User: How does a nanobody grip a site where greasy and charged side chains sit side by side, so that covering a leucine also means accommodating lysines and an aspartate? The target is a DUF4176 domain-containing protein from Listeria.

Target: MNEDKRNEKNLAIGSVIYLKDTLKKVMIISKKMVREFDGEPVYIDYTGCLYPEGLITNDILVFNQEDISAIIFKGYEDEDEIELAKRMATWENKASVKKLSKEEFRLKIKEESQKKAGKKYEL

Starting nanobody: QLQLVESGGGLVQAGGSLRLSCTASGSYIKFGWFRQGPGKEREFVARITAIGGITYYADSVKGRFTISRDNAKNTLYLQMNSLKSEDTAVYYCAAHNEPLTIDLVWGKGTRVTVSS

Model: Every structure and binding outcome here is a computational prediction, with nothing measured. Numbering is sequential along each chain, rather than by an antibody scheme.

The site centres on the target loop Lys20, Asp21, Thr22, Leu23 and Lys24, with Tyr18 on an adjoining strand. At the start, binder Lys30, Phe34, Arg47 and Leu104 gather around target Leu23, while binder Glu41 and Arg42 form salt bridges with target Lys20 and Asp21, respectively.

User: Would the binder mutation Phe31Ile be worth keeping?

Model: Yes, predicted binding improves. Both side chains only graze target Leu23. Elsewhere, binder Tyr56 gains packing and a hydrogen bond with target Glu3, binder Pro99 loses its backbone hydrogen bond to target Lys24, and binder Ile102 leaves target Leu50. These shifts don't clearly explain the gain. Phe31Ile becomes the working design.

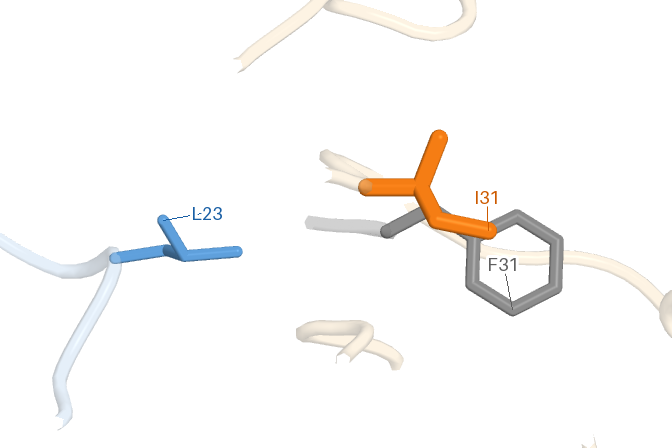
Phe31Ile beside target Leu23, with the old side chain gray, the new one orange and the target blue. Dashes in these pictures mark polar contacts in a single prediction; only those that persist from model to model count as bonds in the text.

User: What does Leu104Tyr do to binding?

Model: Negative, and strongly so in the prediction. Leucine rests against target Thr22 and Leu23, whereas the tyrosine design has no reliable bound arrangement. The ring may be too bulky to lie against this loop.

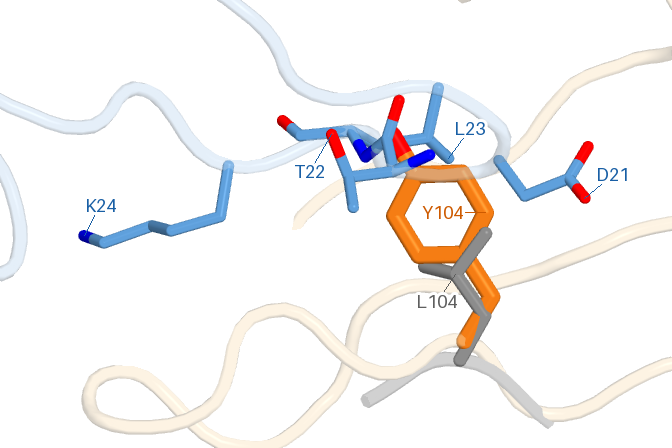
Leu104Tyr overlaid on the earlier pose, with target Asp21 through Lys24.

User: Is complex formation favoured or disfavoured by Tyr56Ala?

Model: Favoured, as modelled. Tyrosine touches and hydrogen-bonds to target Glu3, while alanine makes no lasting target contact. That interaction appears dispensable, though the contacts don't reveal why removing it helps. The working design is now Phe31Ile/Tyr56Ala.

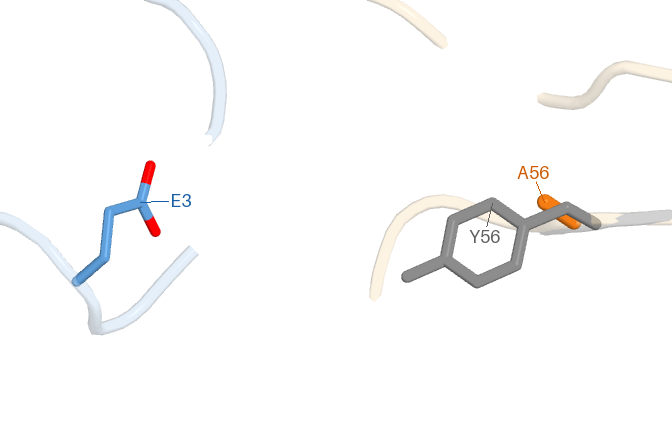
Tyr56Ala with target Glu3.

User: How does Arg47Phe stack up against the working design?

Model: Far behind it in predicted binding. This framework arginine hydrogen-bonds to target Tyr18 and lies against both Tyr18 and Leu23. With phenylalanine, whose ring cannot supply that bond, the nanobody's placement becomes uncertain.

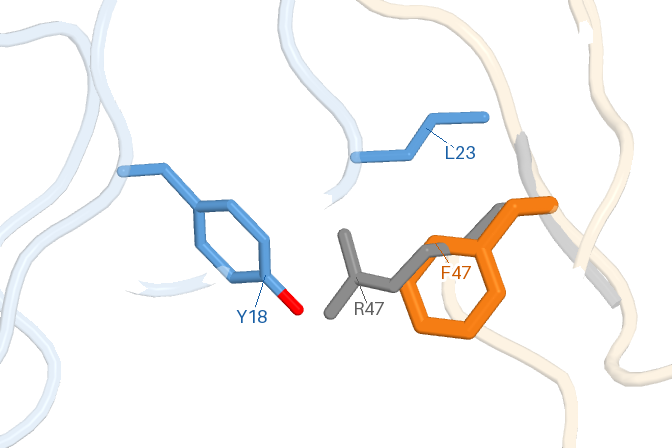
Arg47Phe overlaid on the earlier pose, with target Tyr18 and Leu23.

User: Any binding benefit from Arg47Tyr?

Model: None; it's a severe predicted liability, and no dependable complex emerges. A hydroxyl on a rigid ring apparently cannot replace arginine's charge and flexible reach toward target Tyr18.

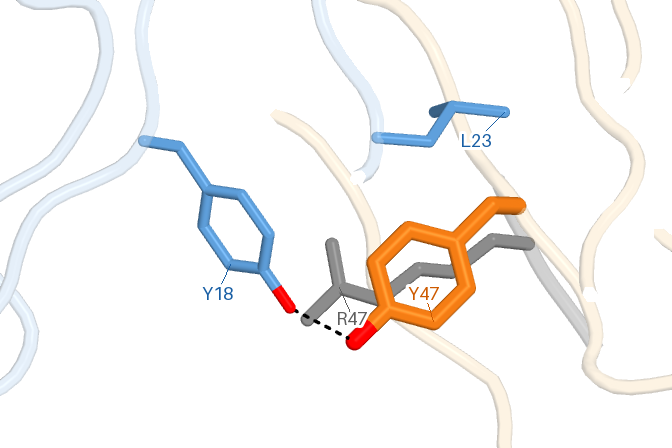
Arg47Tyr with target Tyr18 and Leu23.

User: With Tyr56Ala now in place, would Leu104Tyr be worth adopting?

Model: No, computed binding declines sharply on this background too. Replacing the leucine against target Thr22 and Leu23 again leaves the docking unresolved, which suggests a local problem.

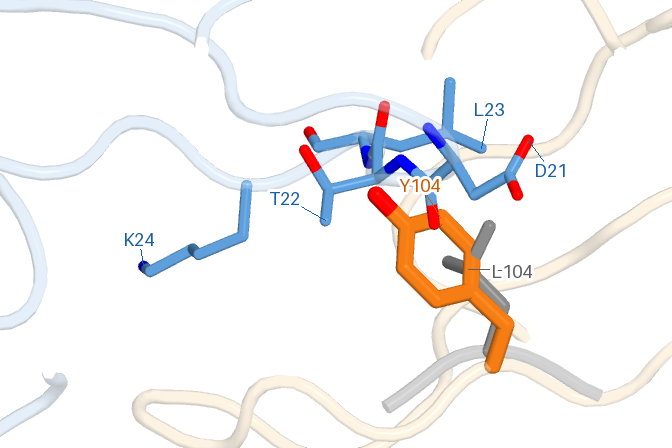
Leu104Tyr superimposed on the earlier pose, near target Asp21 through Lys24.

User: What's the effect of Ala94Phe?

Model: Negative, by a large predicted margin. Alanine, at the base of the binder's CDR3 loop, only brushes target Leu23. The phenylalanine design can't be placed with confidence, so light contact may not mean spare room.

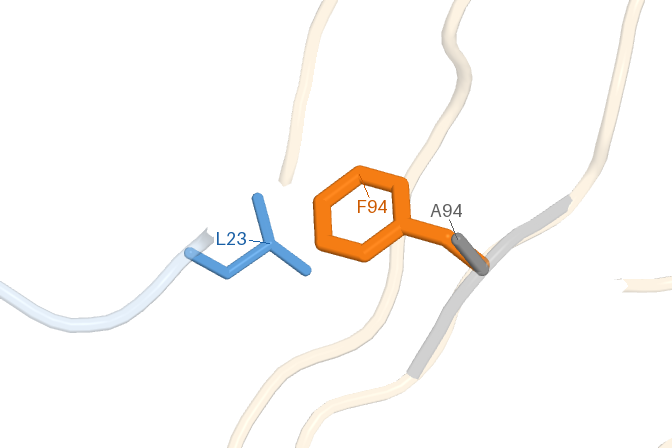
Ala94Phe overlaid on the earlier pose, with target Leu23.

User: Does Arg47Gly favour or disfavour the complex?

Model: It's predicted to disfavour it heavily. Glycine removes the side chain that meets target Tyr18 and Leu23, and no convincing binding mode remains. Since rings and glycine all fare poorly, the likely cause is the loss of arginine's own interactions.

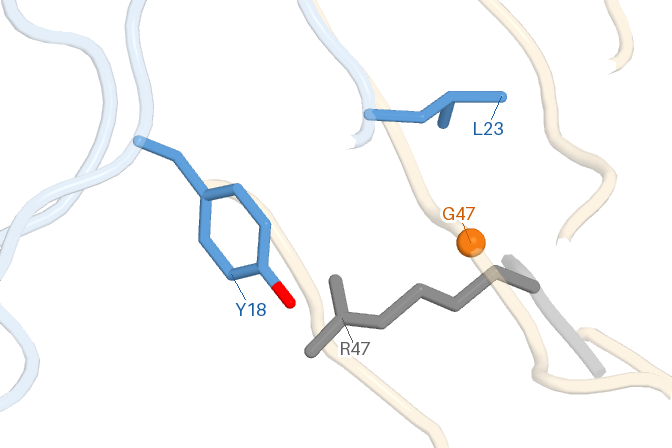
Arg47Gly with target Tyr18 and Leu23.

User: Where does Ile102Trp stand against the working design?

Model: Far behind on modelled binding. This CDR3 isoleucine nestles against target Thr22, Lys24 and Leu61. Tryptophan yields no trustworthy complex, perhaps because its broad indole can't fit where a compact, branched side chain does.

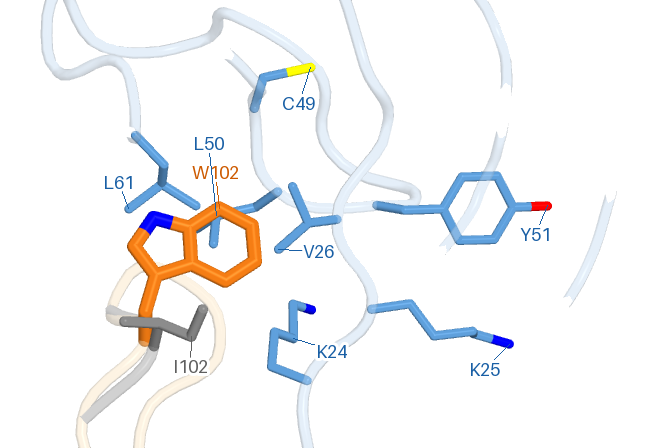
Ile102Trp overlaid on the earlier pose, with target residues including Lys24, Val26, Leu50 and Leu61.

User: Does Leu104Asn bring any benefit?

Model: Yes, a predicted binding benefit. Asparagine gives up leucine's contact with target Thr22, stays against Leu23 and adds a hydrogen bond to the backbone of Asp21. A short polar side chain plausibly suits the loop's exposed backbone.

Other changes may contribute: binder Arg42 now presses against target Asp21, binder Leu100 reaches target Glu53, and binder Pro99 recovers its backbone hydrogen bond to target Lys24. The working design becomes Phe31Ile/Tyr56Ala/Leu104Asn.

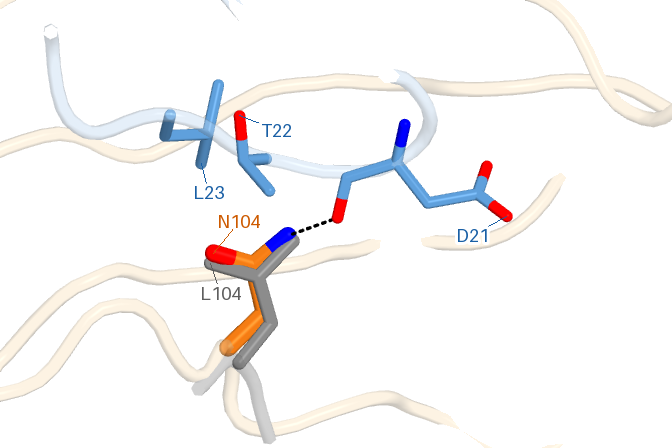
Leu104Asn with target Asp21, Thr22 and Leu23.

User: If His96Trp were adopted, would it be worth keeping?

Model: No, predicted binding declines. Either ring at this CDR3 position contacts target Leu23 and Lys24. With tryptophan, however, binder Pro99 loses its bond to target Lys24 and binder Leu100 parts from target Glu53. The larger ring may nudge CDR3 out of position.

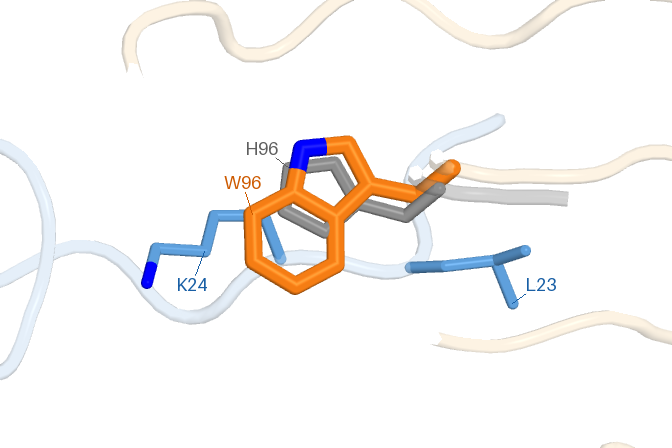
His96Trp with target Leu23 and Lys24.

User: And the effect of Asn104Arg?

Model: Negative, with a steep drop in expected binding. The amide that bonds to target Asp21's backbone is gone, and the bound orientation is uncertain. Arginine might seem a good partner for a nearby aspartate, but like tyrosine it is probably too large here.

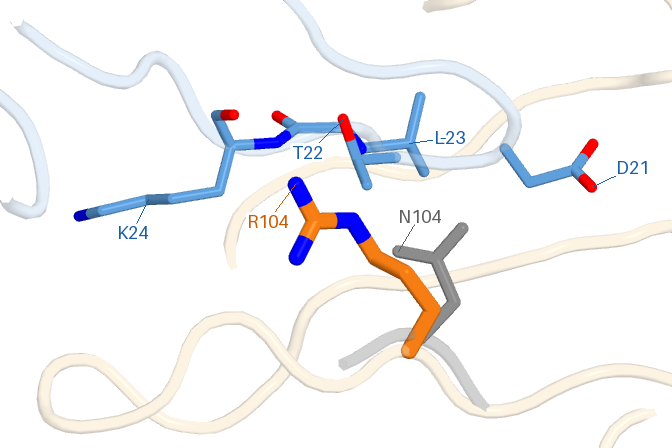
Asn104Arg overlaid on the earlier pose, with target Asp21 through Lys24.

User: Is the complex favoured or disfavoured by His96Asp?

Model: Disfavoured, by prediction. Aspartate keeps contact with target Leu23 and Lys24 and adds a salt bridge to Lys24, which also gains backbone hydrogen bonds with binder Glu98 and Thr101. Yet, as with tryptophan, binder Pro99 and Leu100 lose their respective links to target Lys24 and Glu53. The loop arrangement that histidine supports seems to matter more than an added charge pair.

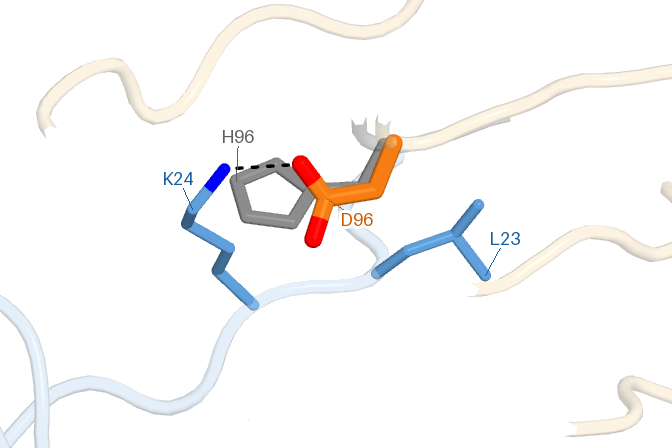
His96Asp with target Leu23 and Lys24.

User: How does Lys30Trp compare with the working design?

Model: It falls far behind in computed binding. In the working design, this CDR1 lysine lies along target Leu23 and hydrogen-bonds to both that residue's backbone and target Tyr18. Tryptophan gives no well-defined complex, presumably because a stiff ring can't reproduce those bonds.

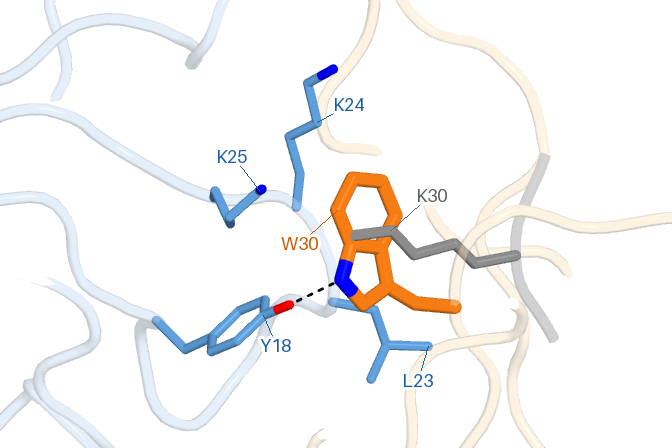
Lys30Trp with target Tyr18, Leu23, Lys24 and Lys25.

User: Any gain from Ala94Tyr?

Model: None; it's a major predicted liability. Alanine's glancing contact with target Leu23 gives way to an unreliable docking. Together with the phenylalanine result, this suggests there is no room for an aromatic ring.

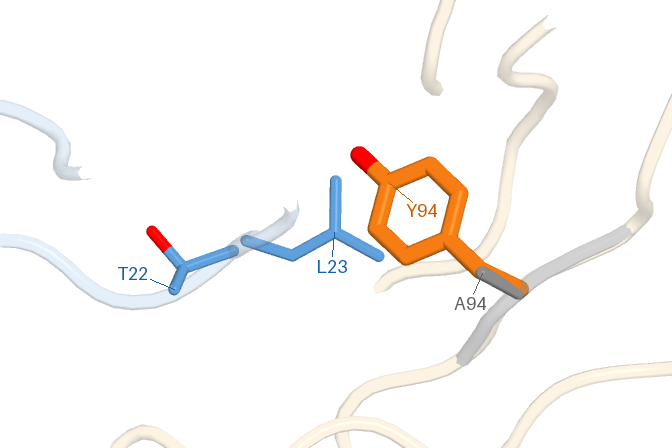
Ala94Tyr overlaid on the earlier pose, with target Thr22 and Leu23.

User: Would Asn104Thr be worth keeping?

Model: Not especially; predicted binding barely changes. Threonine keeps the hydrogen bond to target Asp21's backbone but loses the packing against Leu23, hinting that the bond matters more at this position. The working design retains asparagine.

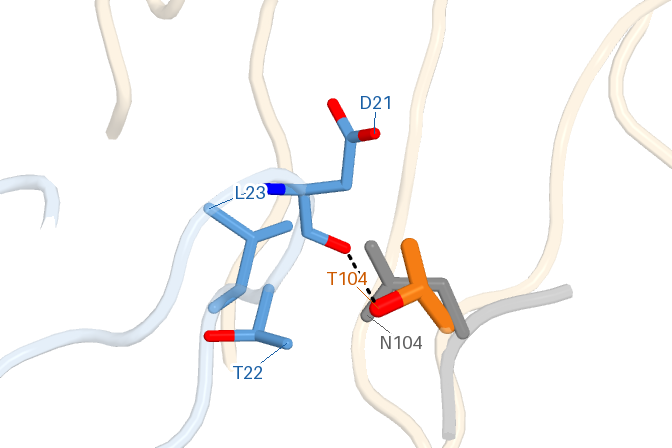
Asn104Thr with target Asp21, Thr22 and Leu23.

User: Which design is best overall, and what does this target want from a binder?

Model: Phe31Ile/Tyr56Ala/Leu104Asn, which has a confidently modelled interface and is predicted to bind far better than the start.

Its sequence: QLQLVESGGGLVQAGGSLRLSCTASGSYIKIGWFRQGPGKEREFVARITAIGGITAYADSVKGRFTISRDNAKNTLYLQMNSLKSEDTAVYYCAAHNEPLTIDNVWGKGTRVTVSS

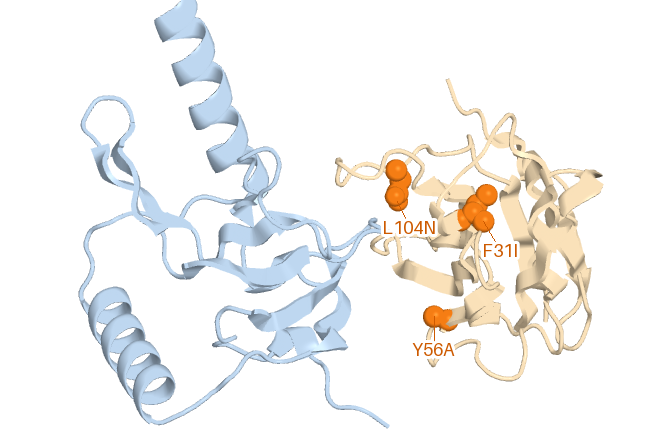
The whole final complex, with the target pale blue, the binder pale orange and the side chains of Phe31Ile/Tyr56Ala/Leu104Asn as orange spheres.

The predictions favour surrounding target Leu23 while satisfying the polar groups around it. Binder Lys30 and Arg47 do both, with long side chains that touch the leucine and hydrogen-bond to target Tyr18. Binder position 104 is best served by a small polar residue, asparagine or threonine, that bonds to target Asp21's backbone. Near target Lys24, the preferred binder residues are histidine at 96 and the compact, hydrophobic isoleucine at 102.

Binder Phe34 and Trp106 add aromatic packing, and Glu41 and Arg42 supply salt bridges, though no mutation tests them. Isoleucine at binder position 31 and alanine at 56 are preferred over the original aromatics despite little or no target contact.

The predictions argue against replacing binder Arg47, trading His96 for a salt bridge, or placing larger rings at binder positions 30, 94, 96 and 102. At 104, they disfavour bulk whether aromatic or charged.